Editing a minibinder against a bacterial antitoxin domain

The starting design is a helical minibinder of 91 residues, and the predictions cannot place it on its target with any confidence. That target is an antitoxin Xre/MbcA/ParS-like toxin-binding domain-containing protein from Pseudomonadota. The structures here are computed, and so is every verdict on binding drawn from them.

Target sequence: MQKMNLEDRIALTRAVVGLLDSWGVGAAGQIALLALPAGTRPGAVRQFRQNTAFPESEQVMERIEHLIGIADALRTSYPRNAHMGNIWMNRTNHRFDDRTPLAAMLEDGLGGIIAVRTHLDCAYDWYISGSDGASR

Starting design: SEEEEYRRKLFLLRVFRKRLSNLVSNYQRYKNDPKLRKIVEDALEIHKKQYEKHKDDFEEIMKEAKEKGDMTDEDIAYFYYLVSEMYKILQ

Predicted complex (target, then binder):
Amino acid sequence: MQKMNLEDRIALTRAVVGLLDSWGVGAAGQIALLALPAGTRPGAVRQFRQNTAFPESEQVMERIEHLIGIADALRTSYPRNAHMGNIWMNRTNHRFDDRTPLAAMLEDGLGGIIAVRTHLDCAYDWYISGSDGASR
Amino acid sequence: SEEEEYRRKLFLLRVFRKRLSNLVSNYQRYKNDPKLRKIVEDALEIHKKQYEKHKDDFEEIMKEAKEKGDMTDEDIAYFYYLVSEMYKILQ
């Protein structure tokens, strides 16, 4: 796989921070969701939002892959209303023990992130023929 | 219209294929972690039920897509390869 140059890594970093901002995730939560190195301070998130790339880490890239996968699945589920994905992330859901999907990810780490992604990747959306697929 | 319905079904097939590919990949990545493996297997079980429910629709739309040049034989073989992997994982 060809590695990204620095400019593209910075652009990816800004996009990921912007995504997490849109879900209402604060700096400490972003550090946790991304598995950023121990000792990363909340001020580093400000730098990532501006012009600094995330550290190169297989663990961080794994988190980014799943978080982007979640964002993509939400756009597929809510193609006409981008804000519904943000609302869904912050609405309590009994599939996640009456937590929000965001809380499940923050509390359960990688397992929570994968659980949220796999819920969105369920084939339930396939059957939607113009009816509301967002109920779940 | 008939063309709008065809395009909608083709889009849904492509979403189904993409999501199935993601699940198969995640299974291979996490299969040695029993907790993560179970999460992926449960999702694949739901996907399997949807495939079985809509199997004739998938077959019909892929036949039409091939006739229209929107899918190749290779695309169709890949779809069924993923379905085969799903059944192997869940057996």

Each mutant is made from, and compared with, the parent sequence, meaning the best design so far. Residues belong to the binder unless identified as the target's.

I61 lies in the second helix and, with the binder unplaced, has no known partner. With I61->V, is predicted binding tightened or loosened? Seemingly neither. Trimming a methyl group leaves the binder just as unsettled, and the edit is dropped.

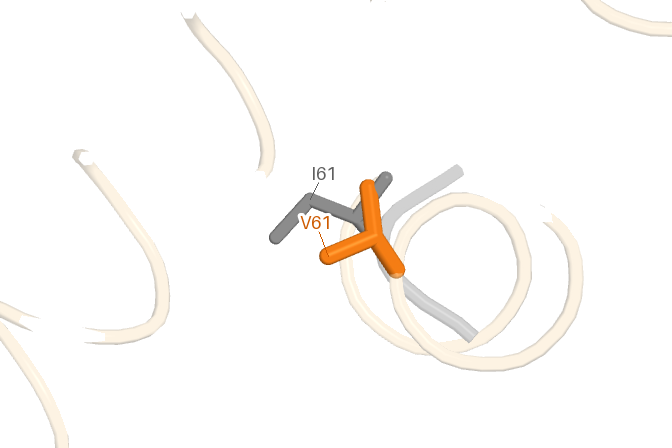
I61->V, with no target residue near enough to draw; in the close-ups, old side chains are gray, new ones orange and target residues blue. The close-ups each come from a single predicted structure, whose polar contacts are dashed; the text counts only contacts that most of the models share.

L12 and F16 are first-helix hydrophobic residues with no defined contacts yet. How does L12->Q + F16->Y look for binding? Unremarkable, with predicted binding about the same. Q12 grazes the target's S129 and Y16 finds no consistent partner, so the added polar groups seem to offer little. The parent sequence stays.

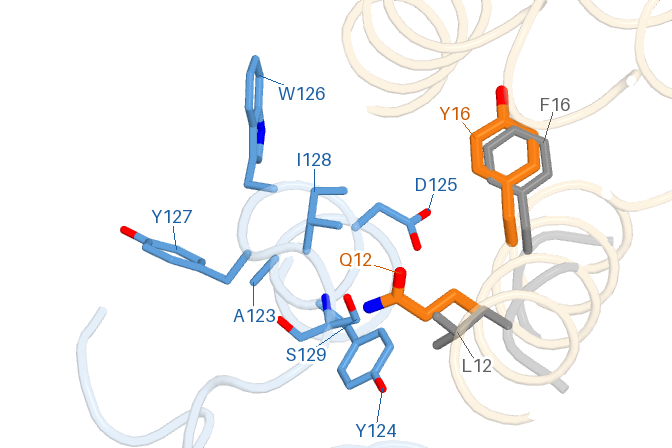
L12->Q + F16->Y beside the target's A123 through S129.

Does a mutant with only L12->Q, replacing that same unplaced leucine, hold onto the target as well as before? Yes, about as well in the model, though that is a low bar. The binder still has no reliable position, and the edit is set aside.

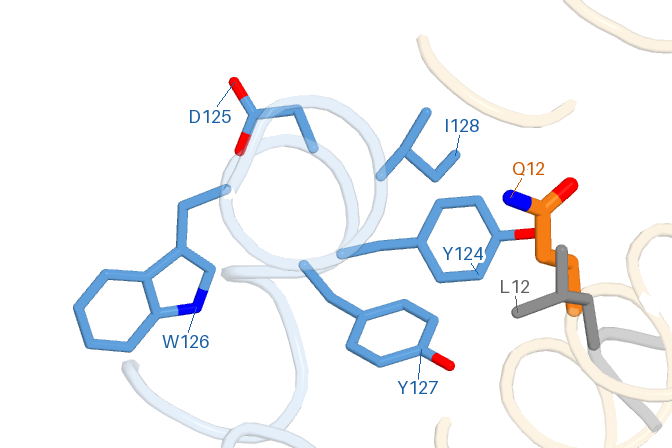
L12->Q beside the target's Y124 through I128.

N32 sits in a loop after the first helix, also without an assigned partner. What's the verdict on N32->K? Neutral: computed binding hardly moves. The extra positive charge does not settle the binder, and it is not kept.

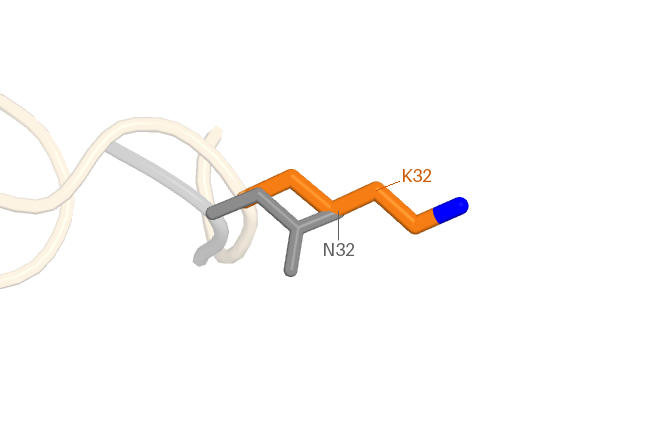
N32->K, with no target residue near enough to draw.

K18 and N22 are a turn apart on the first helix, their contacts still undefined. What does K18->M + N22->G do to the interaction? It is predicted to loosen it. The binder remains unplaced, so contacts offer no explanation, although glycine's tendency to destabilize helices may contribute. Both edits are discarded.

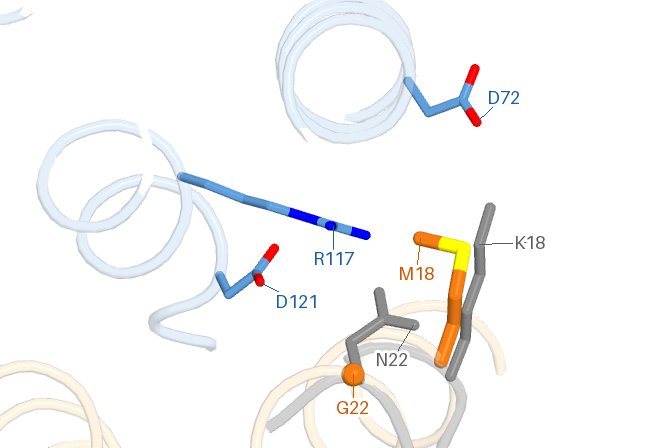
K18->M + N22->G with the target's D72, R117 and D121.

F16 in the first helix and I39 in the second have no established partners in the parent sequence. Is binding impaired by F16->Y + I39->L? Not at all; it is predicted to improve, and this becomes the parent sequence. The binder now has a defined position, with Y16 against the target's A123 and Y127, and L39 against the target's A115. Leucine suits helices better than isoleucine and may fit this small nonpolar patch better. Y16 did not help when paired with Q12, which hints at a role for L39, but leucine is not tested alone.

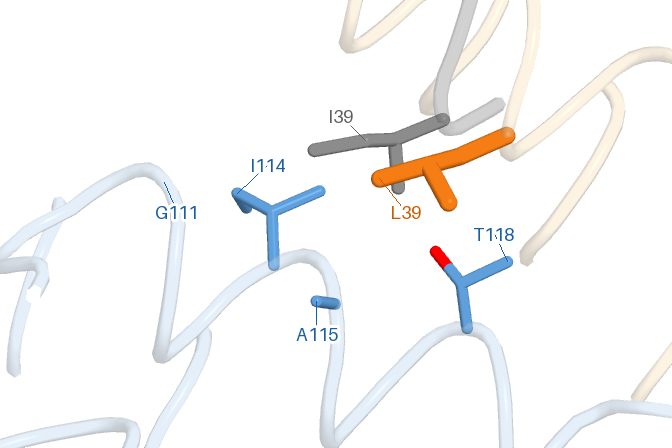
I39->L with the target's G111, I114, A115 and T118.

H47, in the second helix, hydrogen-bonds to the backbone of the target's D121 and A123 and rests on the target's C122 and A123. With H47->K, is predicted binding tightened or loosened? Tightened, by the look of it, and the lysine is kept. K47 itself retains only the contact with the target's C122, but L23 and A43 now reach the target's T118 and C122, respectively. Meanwhile Y16 leaves the target's A123 and F58 leaves the target's Y127. A flexible side chain in place of a ring may let the helices settle more closely around the target's T118 and C122.

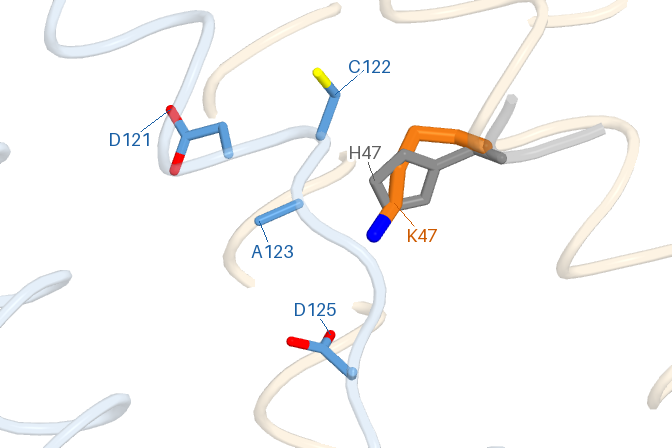
H47->K with the target's D121, C122, A123 and D125.

In the first helix, F11 skims the target's T76 and L12 leans on the target's Y127. How does F11->Y + L12->Q look for binding? Promising: modelled binding improves, and both edits carry forward. Y11 still only skims the target's T76, while Q12 lies against the target's Y124 and W126. L13 also meets the target's W126, and R19 gains a hydrogen bond to the target's T76 and contact with the target's Y124, though V15 loses the target's T76. Glutamine can lie along aromatic rings while tolerating water, which may suit this spot now that the binder is seated, but the gain belongs to the pair.

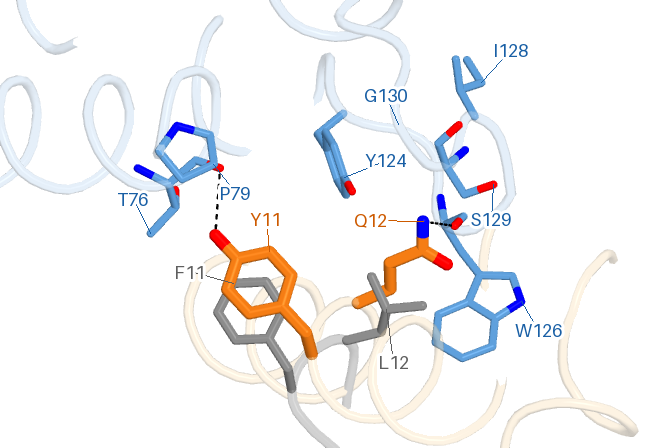
F11->Y + L12->Q with nearby target residues including T76, Y124 and W126.

N22 touches and hydrogen-bonds to the target's D121, while L39 covers the target's I114, A115 and T118. Does the N22->G + L39->I mutant still hold onto the target as well as before? No, it is predicted to hold on far less well, and it is dropped. G22 makes no lasting contact and I39 misses the target's I114. R19 and Q50 both lose the target's Y124, though K18 gains a salt bridge to the target's D72. Losing a polar anchor and reshaping a hydrophobic contact could each be costly.

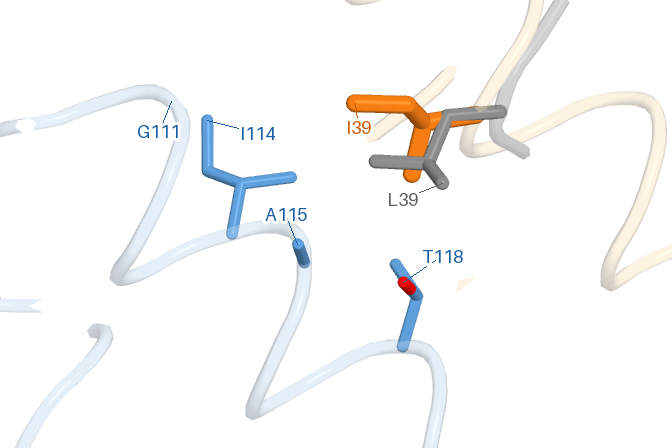
L39->I with the target's G111, I114, A115 and T118.

R8 has no regular partner, whereas Y30, further along the first helix, hydrogen-bonds to the target's E62 and H66 and lies against the target's H66 and I114. What's the verdict on R8->D + Y30->T? Very unfavourable, with much weaker predicted binding, so neither is kept. D8 is also unengaged, and T30 keeps only the target's I114. R19 loses its hydrogen bond to the target's S77, and new polar links from Q12, R19 and R29 do not compensate. Threonine is probably too short to replace tyrosine's ring and hydroxyl, although the charge reversal at position 8 may also matter.

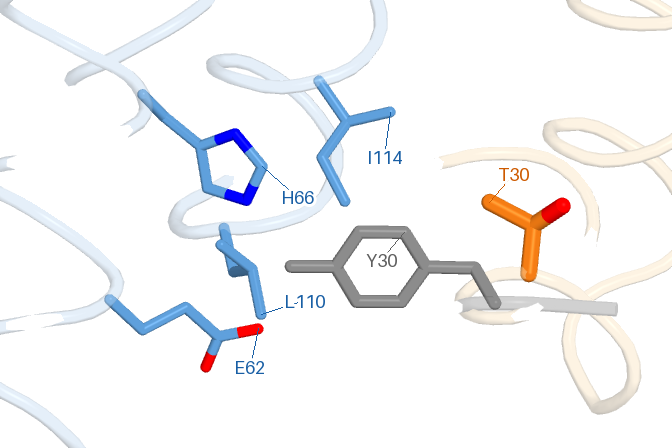
Y30->T with the target's E62, H66, L110 and I114.

Q12 rests on the target's Y124 and W126, and L39 on the target's I114, A115 and T118. What does Q12->M + L39->N do to the interaction? It loosens it greatly in the prediction, and the parent sequence stands. M12 shifts to the target's W126 and S129. N39 hydrogen-bonds to the target's T118 and keeps the target's A115, but gives up the target's I114. A polar amide is plausibly a poor trade for leucine on this mostly nonpolar patch, though methionine may share the blame.

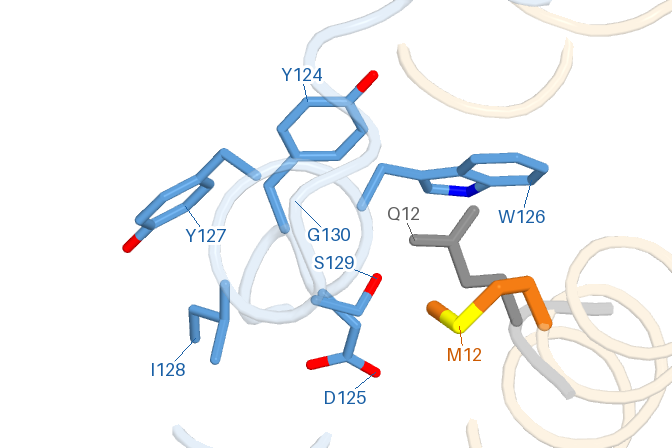
Q12->M beside the target's Y124 through G130.

In the second helix, K47 now hydrogen-bonds to the backbone of the target's D121 and touches the target's C122. H54 hydrogen-bonds to the target's D125 and meets the target's W126. Is binding impaired by K47->E + H54->L? Yes, severely in the model, and the mutant is discarded. The binder no longer has a reliable position. Glutamate likely faces repulsion near the target's D121 and D125, and leucine cannot make histidine's hydrogen bond.

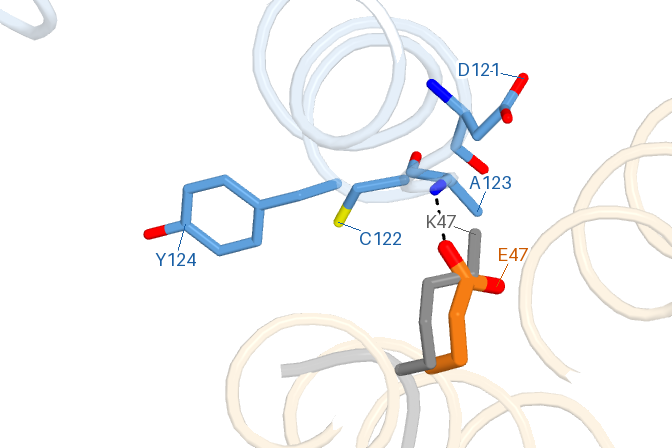
K47->E with the target's D121 through Y124.

V40, also in the second helix, only brushes the target's T118. With V40->Y, is predicted binding tightened or loosened? Seemingly neither, so valine stays. Y40 reaches the target's I114 and T118, but L39 loses the target's I114 and N22 loses the target's D121. The large ring appears to make its contacts at its neighbours' expense.

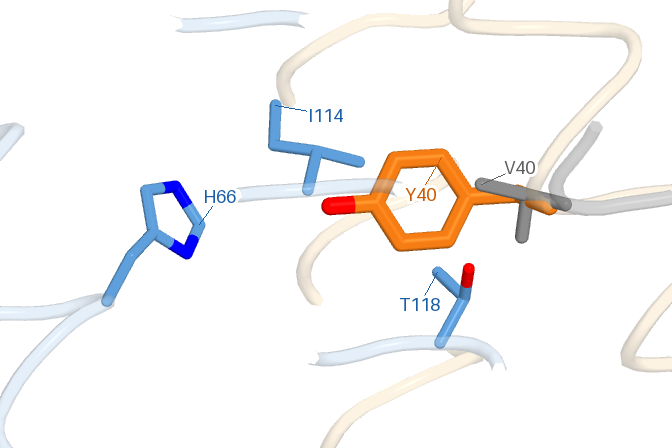
V40->Y with the target's H66, I114 and T118.

A43 sits against the target's C122, and H54 engages the target's D125 and W126. How does A43->I + H54->N look for binding? Very poor; predicted binding deteriorates sharply, and both are dropped. I43 touches the target's T118 and C122, while N54 keeps the target's W126 but loses the hydrogen bond. First-helix contacts rearrange too, with R19 leaving the target's T76 and Y124. Isoleucine may wedge open a close approach, or asparagine may fail to reach the target's D125.

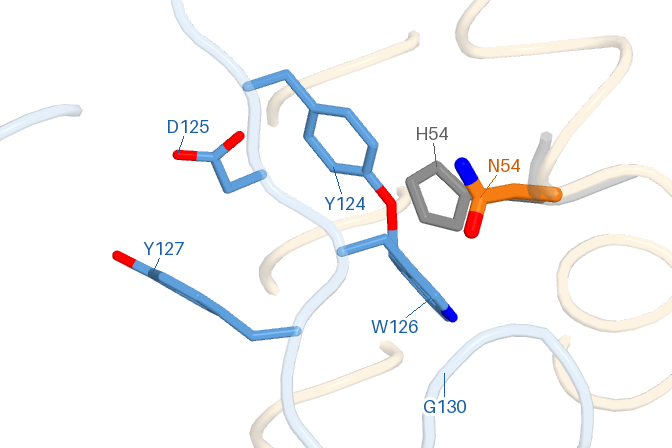
H54->N with the target's Y124, D125, W126, Y127 and G130.

V40 is only lightly in contact with the target's T118, as is I61 with the target's W126. Does the V40->L + I61->V mutant still hold onto the target as well as before? Yes, and even better by prediction, making it the new parent sequence. L40 settles onto the target's T118, V61 has no persistent contact, and L13 lets go of the target's W126. Leucine may supply the reach valine lacks without tyrosine's crowding. The edit at position 61 was neutral earlier, but in an unplaced binder, so it cannot be ruled out as a contributor.

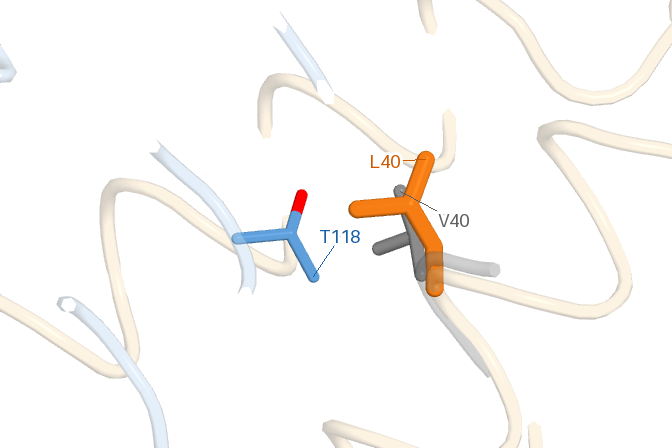
V40->L with the target's T118.

R19 hydrogen-bonds to the target's S77 and the backbone of the target's A73 and L120, and lies along the target's D121 and Y124. K47 holds the target's D121 backbone and C122. What's the verdict on R19->Q + K47->M? Unfavourable, with weaker computed binding, so the parent sequence is unchanged. Q19 keeps only the target's L120 and D121, and M47 only the target's C122. Q50 loses its hydrogen bond to the target's C122 backbone, while Q12 and K18 gain polar contacts. Glutamine probably cannot span arginine's network, and methionine has no amine to offer a backbone carbonyl.

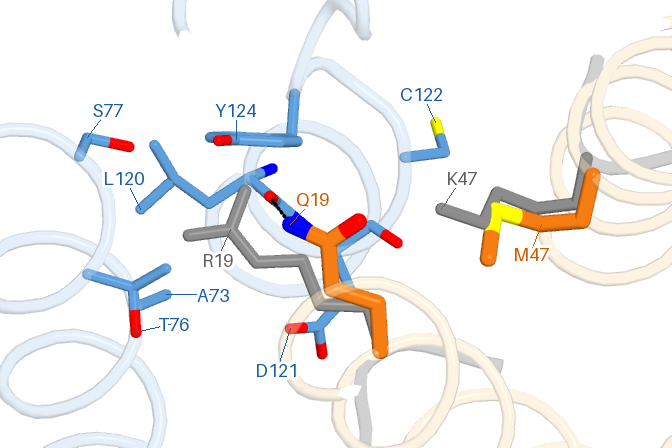
R19->Q + K47->M with nearby target residues including A73, S77, L120, D121 and C122.

Y80, in the third helix, has no sustained contact with the target. What does Y80->K do to the interaction? It is predicted to tighten it, and the edit is kept. K80 has no sustained contact either, so the interface does not explain the gain. An effect on the binder's fold or overall charge is possible.

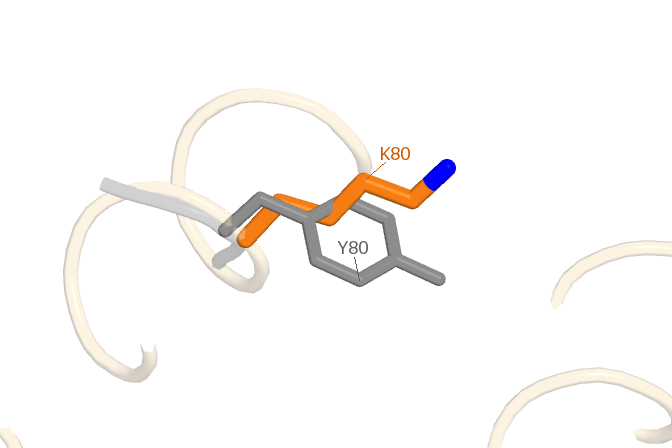
Y80->K, with no target residue near enough to draw.

K47 still holds the target's D121 backbone and C122, and Q50 hydrogen-bonds to the target's C122 backbone and touches the target's D125. Is binding impaired by K47->R + Q50->D? No, predicted binding is preserved, but without a gain the edits are not adopted. R47 stays on the target's C122 and hydrogen-bonds to the target's A123 backbone, while D50 just grazes the target's Y124. Arginine seems able to stand in for lysine, and glutamine's contacts may be dispensable, unless the edits offset each other.

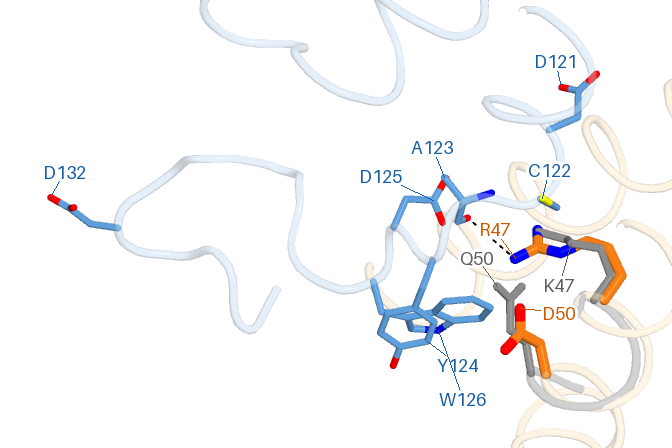
K47->R + Q50->D with nearby target residues including D121 through W126.

The best design overall carries F11->Y + L12->Q + F16->Y + I39->L + V40->L + H47->K + I61->V + Y80->K. It is predicted to bind far better than the starting design, with a confidently modelled interface.

Final design: SEEEEYRRKLYQLRVYRKRLSNLVSNYQRYKNDPKLRKLLEDALEIKKKQYEKHKDDFEEVMKEAKEKGDMTDEDIAYFKYLVSEMYKILQ

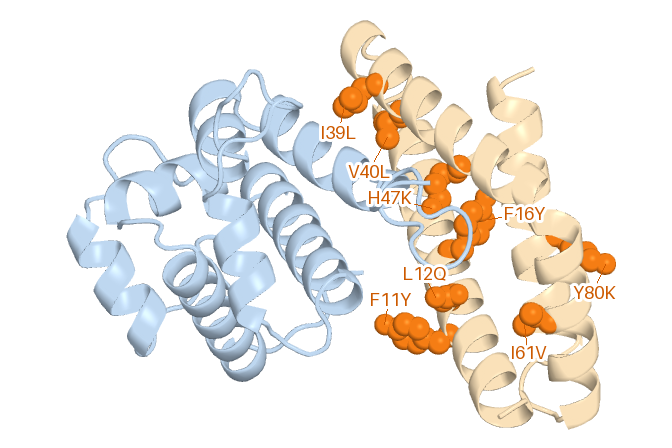
The final complex, with the target pale blue, the binder pale orange and side chains that differ from the start as orange spheres.

The predictions favor a binder that covers the target's I114, A115, T118 and C122 with modest nonpolar side chains. L23, L36, L39, L40, A43 and I46 do this, with leucine the best of the residues tried at positions 39 and 40. Around that patch, they favor long side chains that can hydrogen-bond. R19 reaches the target's A73, S77 and L120, N22 meets the target's D121, and K47 and Q50 bond to the target's backbone at D121 and C122, with a flexible, positive residue preferred at position 47. At one edge, R29 forms salt bridges with the target's E62 and E65, and Y30 bonds to the target's E62 and H66. At the other, Q12 rests on the target's Y127.

The changes to avoid come from paired edits, so each is a suspicion: shortening R19 or Y30, glycine at 22, isoleucine or asparagine at 39, bulk at 43, an acidic or nonpolar residue at 47, and replacing H54. In these models, a new contact is worth little if it displaces the ones around it.